# A nanobody against an EspG family protein, change by change

The surface this nanobody covers combines helices bearing leucine, valine and phenylalanine, neighbouring strands, and a loop rich in acidic residues. It belongs to an ESAT-6 protein secretion system EspG family protein from Pseudonocardiaceae.

Target sequence: MSARPDFALSAAEFDLVHDALGLGRPPFPLEVPSRGATMEERAELADEAYRALSERGLADGRRLDPGLEQLLRLLTEHDTSVDAVGHLHRPVRALAAADRNTGVLAEVAADEVSLTEIRPTALAMSIVGVLPPGEPGQLRGVSMPRDTLTRALAEDDEDPFGGDLDEEVALTRAGLPAHDAATFTELVNSRCAGGQFGVSHRSMRASTLVNWFDTNQGRYLMTSEGSWLSITPADNRRIEHRLADVLSAVA

Starting nanobody: QVQLVESGGGLVQPGGSLRLSCAASGFPPELRILAAMGWFRQAPGQGLEAVAAILIVSGRTYYADSVKGRFTISRDNSKNTLYLQMNSLRAEDTAVYYCAAKQFFSRNPGEPNLYWGQGTLVTVSS

Here is the predicted structure of the unmutated complex.
């Protein structure tokens, strides 16, 4: 059972309230469908959203609970954030954001947006906590030069959605030893869940991503260090440590 | 398995603009190396029409004749997000827009390597 958030909005309430506060588009990855087929319908839906919030004590007319408004604004304007996009049994979309004083964790799940106040120093721990526990994978890791993967998967294809490539053979052709190509292919072909974490500071998203995936034999972290790409067994603590390193580097 | 989530649809007046987004997720980008991404649309009572596509490695783009010069496909690799900038919108652009992606590395033998989003409605009307 996950912990209860401080606030929960339906996706419709989030869309309409976020817009009513003048906050622009929801931040990645918290995009939800825009509601209403006409401007008149959208205005009526906004009135309904505020009434529903009032029934829960989260609004008084068009005035939101001050705590809720603070967290909604922090999602849009902050110093540092960590985004999460992935898929386990369902989509994972979350954003942890902080300024000097306050942090927020937002999650989109099951047509609902939840918001939890967090410490401004708890970005890595909070965003990784969105994932269920996972054991480190049982297979050895594999490493290769990044350029090896890029060369193996480069193509000149006249039909963007056609054709088939034998990726294991392509990796070997690009210079990866056969046993490493086989291991890499086995790991990626056995994946059943996965995702990425991205770090942003001062509205600049770092190029370094922290990637993870599950197999039926456990969880792996995929990292790029220097010119090397590595897949290593990892639990959530190891993923959190990698995110903390990336956060430290952008500070 | 790749998951695609579209956003940015809505109501817009003729001659206006919208920007559609499609977030790709489910696996790390390196392990979910996409071969191509694109946009398709289906107007009421019509078949599915390919609108635009981009080859991920080369960056080469393709457009339907009906949208050339008005629509621009682009991608943000750092967010694994596909965009469709739609300018000079017309009533005939009204449709449900679907994001699609083709990936390298199938999960299982025989599993499709082409994935679709749920769609986002674009309505061009006064």
């Amino acid at each position: 059972m996950s912990a209860r958030p401080d606030f929960a909005l339906s996706a419709a309430e989030f869309d309409l309230v976020h817009d009513a506060l003048g906050l622009g588009r929801p931040p990645f990855p918290l995009e939800v469908p825009s509601r209403g087929a006409t401007m008149e319908e959208r205005a009526e839906l906004a009135d309904e959203a505020y009434r529903a919030l009032s029934e829960r004590g989260l609004a008084d007319g068009r005035r939101l609970d001050p705590g809720l408004e603070q967290l909604l604004r922090l999602l849009t304007e902050h110093d540092t954030s960590v985004d999460a996009v992935g898929h386990l049994h369902r989509p994972v979309r979350a954003l942890a954001a902080a300024d000097r004083n306050t942090g927020v964790l937002a999650e989109v799940a099951a047509d609902e947006v939840s918001l939890t106040e967090i410490r401004p120093t708890a970005l890595a721990m909070s965003i990784v906590g969105v994932l269920p526990p996972g054991e480190p994978g049982q297979l050895r890791g594999v490493s290769m030069p990044r350029d090896t993967l890029t060369r193996a998967l480069a193509e000149d294809d006249e039909d963007p959605f056609g054709g088939d490539l034998d990726e294991e053979v392509a990796l070997t052709r690009a210079g990866l030893p056969a046993h490493d190509a086989a291991t890499f292919t086995e790991l990626v072909n056995s994946r059943c869940a996965g995702g990425q974490f991205g770090v942003s500071h001062r509205s600049m998203r770092a190029s370094t991503l922290v990637n993870w995936f599950d197999t039926n034999q456990g969880r792996y972290l995929m990292t790029s260090e220097g010119s090397w790409l590595s897949i290593t067994p990892a639990d959530n603590r190891r993923i959190e440590h990698r995110l903390a390193d990336v956060l430290s580097a952008v500070a | 398995q790749v998951q695609l989530v579209e956003s940015g649809g809505g109501l817009v007046q003729p001659g206006g603009s919208l920007r559609l987004s499609c977030a790709a997720s489910g696996f790390p980008p390196e392990l979910r190396i996409l071969a191509a991404m694109g946009w398709f649309r289906q107007a009421p009572g019509q078949g599915l029409e390919a609108v635009a596509a981009i080859l991920i490695v080369s960056g080469r783009t393709y457009y339907a004749d009906s949208v050339k010069g008005r629509f621009t496909i682009s991608r943000d690799n750092s967010k694994n997000t596909l965009y469709l900038q739609m300018n000079s919108l017309r009533a005939e652009d009204t449709a449900v827009y679907y994001c699609a992606a083709k990936q390298f590395f199938s999960r299982n033998p025989g599993e499709p390597n082409l994935y679709w989003g749920q769609g986002t409605l674009v309505t061009v009307s006064s």

All structures and binding effects here are computed, and none is measured. Residues are numbered sequentially along each chain, without an antibody numbering scheme. Each candidate is built on, and compared with, the best design so far, called the reference. The first reference is the starting nanobody, which cannot be placed reliably on the target.

## p.Tyr62Trp

In this model, p.Tyr62Trp appears to leave the binder no better or worse at binding. Neither aromatic ring at this CDR2 position yields a trustworthy pose, and the change is not kept.

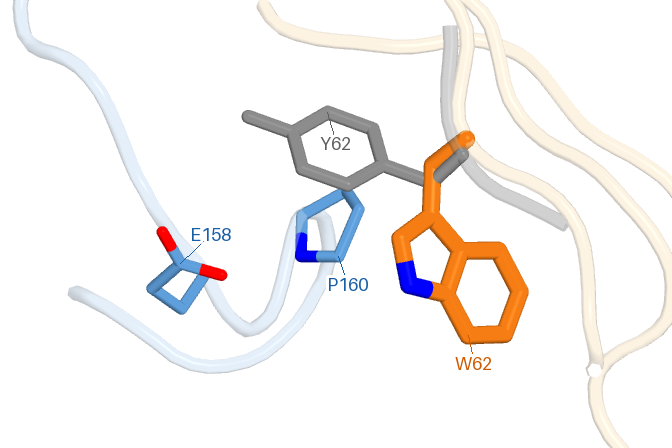
The p.Tyr62Trp site, with the old binder overlaid on the new pose, shows the old side chain in gray, the new in orange, and target Glu158 and Pro160 in blue. Dashes in these pictures mark polar contacts in a single prediction; the text counts only contacts that most of the models share.

## p.Leu55Lys and p.Phe105Asn

The candidate with p.Leu55Lys and p.Phe105Asn is predicted to bind less avidly than the reference. Hydrophobic side chains in CDR2 and CDR3, respectively, become polar. The pose remains uncertain, neither change can be blamed alone, and both are dropped.

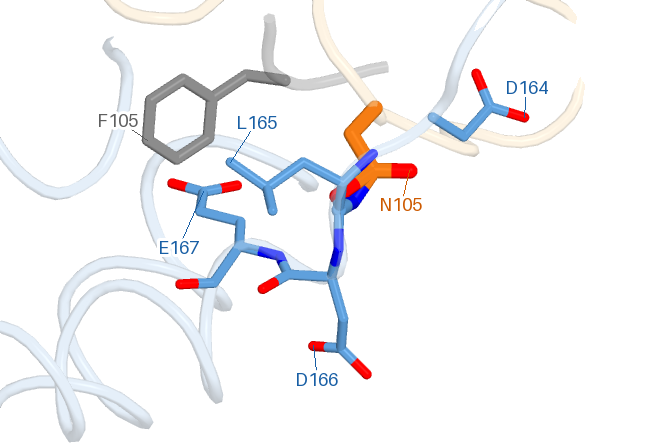
The p.Phe105Asn site is shown with target Asp164, Leu165, Asp166 and Glu167, the old binder overlaid on the new pose.

## p.Leu31Glu

Under p.Leu31Glu, predicted affinity moves downward. The change adds a negative charge to CDR1, but there are no dependable contacts to explain the loss. Leucine stays.

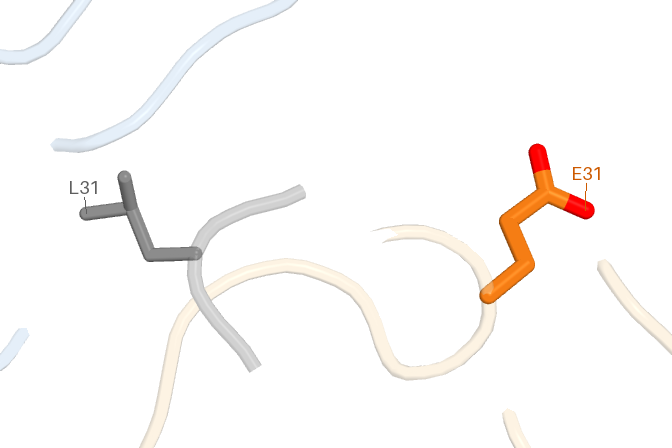
The p.Leu31Glu site is shown in overlay, with no target residue near enough to draw.

## p.Lys102Ile

Applied to the reference, p.Lys102Ile is predicted to disfavor binding. Removing a positive charge from CDR3 may be costly against an acidic surface, though without a settled pose this is conjecture. Lysine stays.

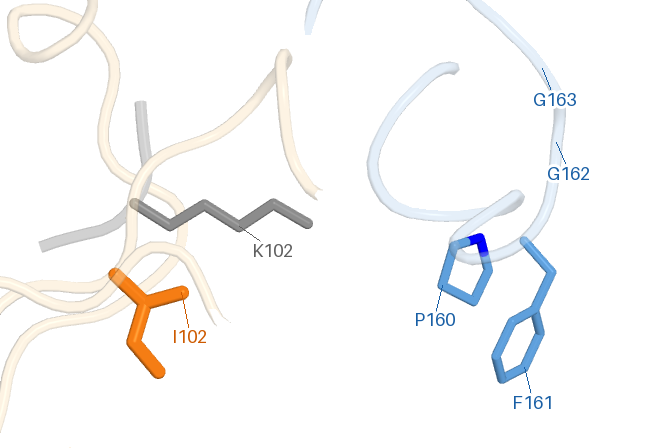
The p.Lys102Ile site is shown with target Pro160, Phe161, Gly162 and Gly163.

## p.Ser106Arg

Following p.Ser106Arg, modelled binding is enhanced, and this candidate becomes the reference. The previously uncertain pose is now credible, with the backbone of CDR3 Arg106 hydrogen-bonding to target Asn189. That bond does not itself require arginine, so it explains little; the added positive charge may suit the acidic target loop.

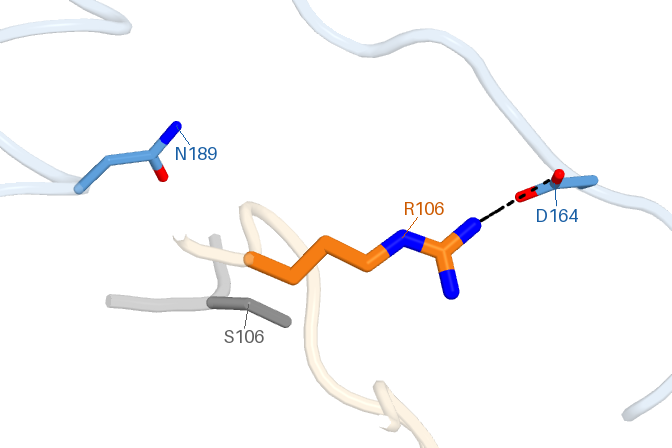
The p.Ser106Arg site is shown with target Asp164 and Asn189.

## p.Ala36Arg and p.Val57Ile

The candidate with p.Ala36Arg and p.Val57Ile performs far better than the reference in the predictions. In CDR1, Ala36 rested against target Phe161. Arg36 keeps that contact, forms a salt bridge with target Asp157 and hydrogen-bonds to the target backbone at Leu153 and Pro160. Arginine suits such a site because its charged tip can donate hydrogen bonds to several oxygens at once. In CDR2, Val57 touched target Leu153, whereas Ile57 meets target Arg146 and Leu149.

The pose also shifts. Binder Phe27 loses contacts, while binder Pro29 settles on target Val85 and Gly195, and binder Glu30 pairs with target Arg191. Credit cannot be divided between the changes, and both enter the new reference.

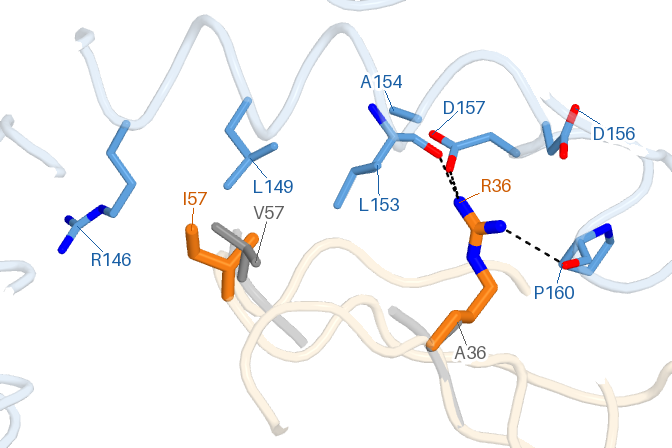
The p.Ala36Arg and p.Val57Ile sites are shown in overlay with target residues including Arg146, Leu149, Leu153, Asp157 and Pro160.

## p.Leu114Val

In this model, p.Leu114Val appears to make binding neither better nor worse. Both side chains at this CDR3 position lie against target Phe161, suggesting that the shorter one suffices. The reference keeps leucine.

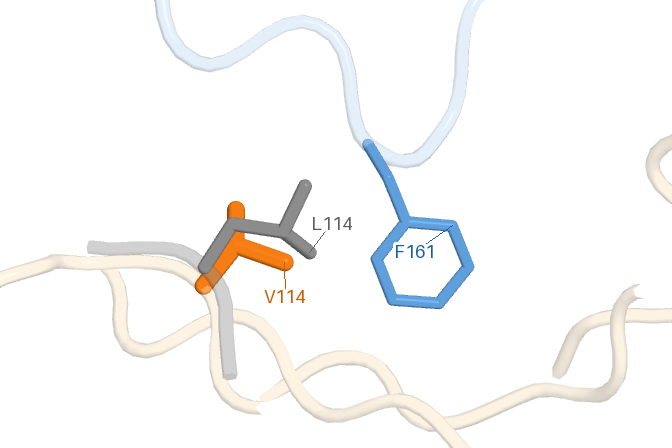
The p.Leu114Val site is shown with target Phe161.

## p.Leu31Val

The p.Leu31Val candidate is expected to bind about as well as the reference. Valine preserves leucine's contact with target Arg191, and contacts gained and lost elsewhere seem to balance. The change is not carried forward.

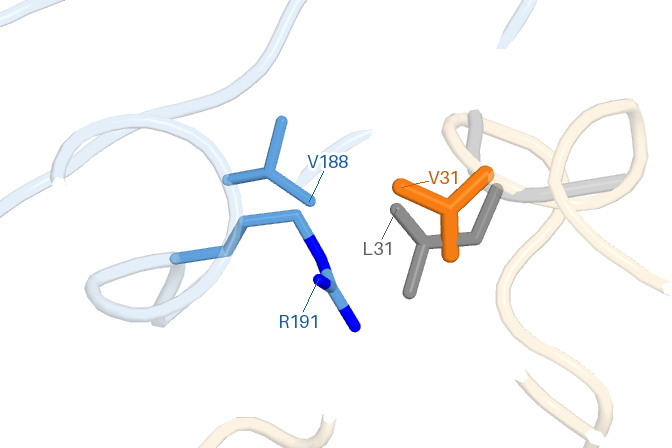
The p.Leu31Val site is shown with target Val188 and Arg191.

## p.Arg36Trp and p.Leu55Tyr

Under p.Arg36Trp and p.Leu55Tyr, computed affinity falls sharply. The salt bridge and hydrogen bonds of binder Arg36 disappear, and Trp36 only grazes target Asp156. Binder Leu55 lay on target Thr150 and Leu153, whereas Tyr55 meets target Asp156, Asp157 and Pro160. The binder moves, losing its CDR1 contacts with target Gly195 and Leu209.

Losing the arginine network is a plausible cause, but the bulkier tyrosine may contribute. Both changes are discarded.

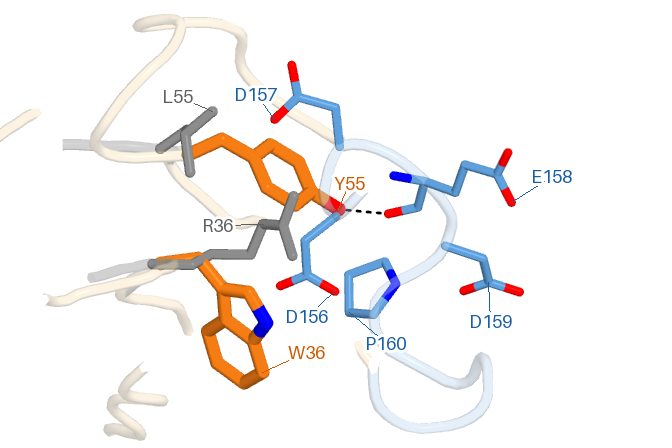
The p.Arg36Trp and p.Leu55Tyr sites are shown in overlay with target Asp156 through Pro160.

## p.Ser58Arg

Applied to the reference, p.Ser58Arg is expected to disfavor binding. In CDR2, Ser58 touches target Thr150. Arginine keeps that contact and adds a salt bridge with target Asp147, but also approaches the positive target Arg146. Repulsion may outweigh the new pairing, so a charge must be judged against all its neighbours. Serine stays.

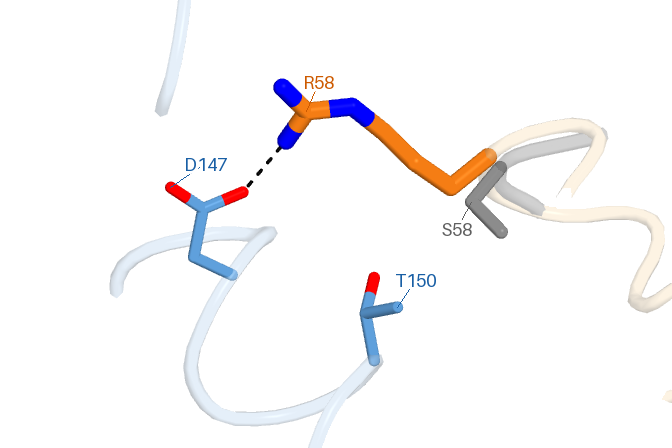
The p.Ser58Arg site is shown with target Asp147 and Thr150.

## p.Leu34Phe

Following p.Leu34Phe, predicted binding is essentially unaltered. In CDR1, Leu34 sits against target Leu149 and Val188, and phenylalanine also reaches target Phe184 and Met222. The wider contact brings no clear benefit, and the reference keeps leucine.

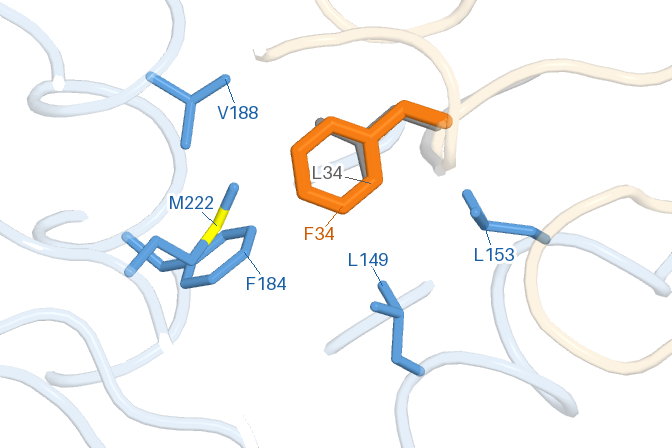
The p.Leu34Phe site is shown with target Leu149, Leu153, Phe184, Val188 and Met222.

## p.Leu34Lys

The p.Leu34Lys candidate performs far worse than the reference in the predictions. Where leucine nestled against target Leu149 and Val188, lysine leaves the binder without a reliable placement. Burying a charge in this hydrophobic patch would probably strip away its water with little compensation. The change is dropped.

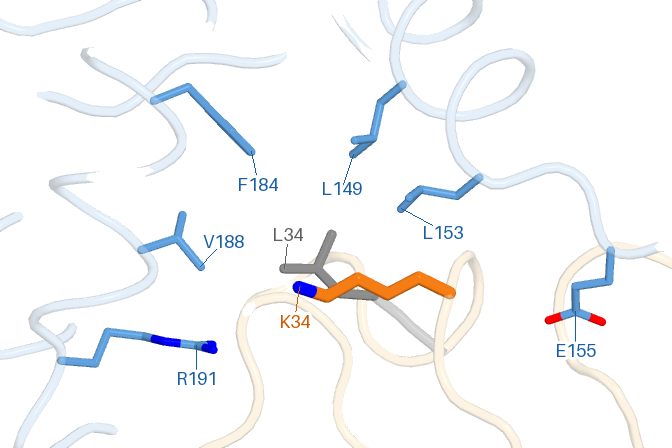
The p.Leu34Lys site is shown with target Leu149, Leu153, Glu155, Phe184, Val188 and Arg191.

## p.Leu34Trp

In this model, p.Leu34Trp appears to leave the binder better at binding, and this candidate becomes the reference. Tryptophan retains leucine's contacts with target Leu149 and Val188 and extends to target Leu153, Phe184, Arg191 and Met222. Since phenylalanine brings no gain, aromatic character alone seems insufficient; the larger indole probably fills the patch more completely. Nearby, binder Glu30 trades its salt bridge with target Arg191 for a hydrogen bond through its own backbone.

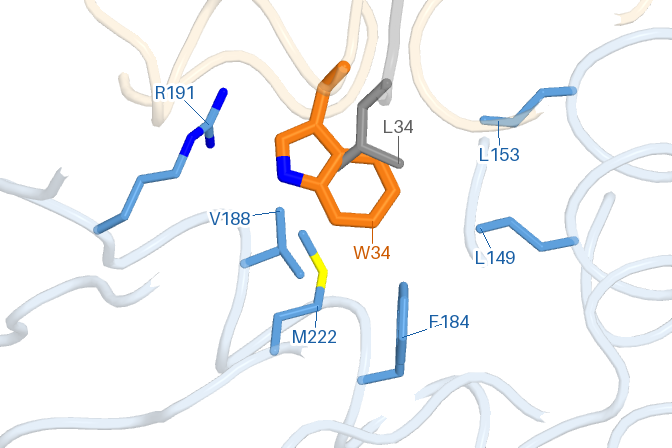
The p.Leu34Trp site is shown with target Leu149, Leu153, Phe184, Val188, Arg191 and Met222.

## p.Arg60Tyr

The p.Arg60Tyr candidate is predicted to bind about as avidly as the reference. Both side chains at this CDR2 position touch target Thr150 and Ala154, and tyrosine replaces the salt bridge to target Asp157 with a hydrogen bond. That may be an adequate substitute, although binder Arg36 also loses hydrogen bonds to the target backbone. The reference keeps arginine.

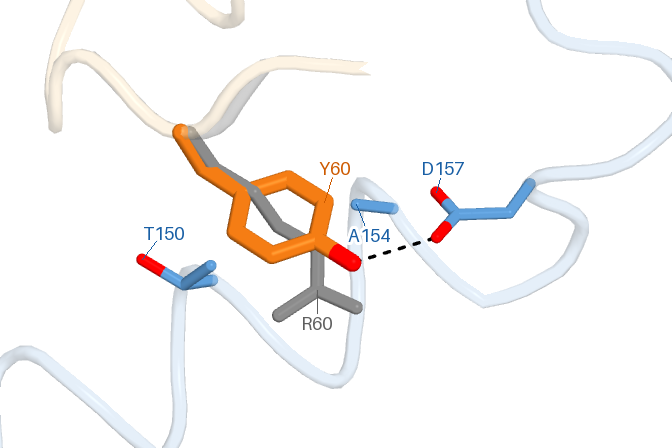
The p.Arg60Tyr site is shown with target Thr150, Ala154 and Asp157.

## The resulting design

The best design carries p.Leu34Trp, p.Ala36Arg, p.Val57Ile and p.Ser106Arg. It is predicted to bind far better than the starting nanobody, through a confidently modelled interface.

Final sequence: QVQLVESGGGLVQPGGSLRLSCAASGFPPELRIWARMGWFRQAPGQGLEAVAAILIISGRTYYADSVKGRFTISRDNSKNTLYLQMNSLRAEDTAVYYCAAKQFFRRNPGEPNLYWGQGTLVTVSS

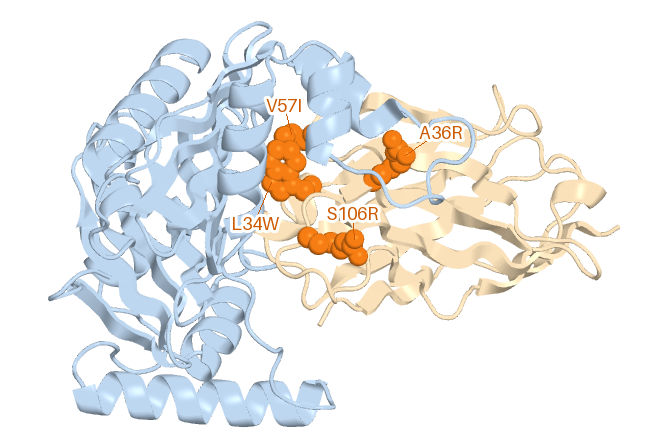
The whole final complex shows the target in pale blue and the binder in pale orange, with side chains that differ from the start as orange spheres.

## What this target wants from a binder

At the target's hydrophobic patch, the predictions favor a large, mostly nonpolar side chain at binder position 34, with tryptophan the best of those tried. Binder Leu55, Ile57 and Phe105 share that patch, while binder Pro29 and Glu30 cover the adjoining strands.

Along the target's acidic loop, the predictions favor positive charges and hydrogen-bond donors. In the final model, binder Arg36 bonds to the target backbone, though it no longer forms its salt bridge. Binder Arg60, Lys102 and Arg106 pair with target Asp157, Asp156 and Asp164, respectively. Target Phe161, in the same loop, takes nonpolar partners, including binder Phe40, Ala53 and Leu114.

The binder tolerates valine at 31 or 114 and tyrosine at 60, without predicted gain. The models argue against lysine at 34, glutamate at 31, isoleucine at 102, and arginine at 58 beside target Arg146. They also disfavor, as pairs, polar replacements for binder Leu55 and Phe105, and bulky aromatics in place of binder Arg36 and Leu55.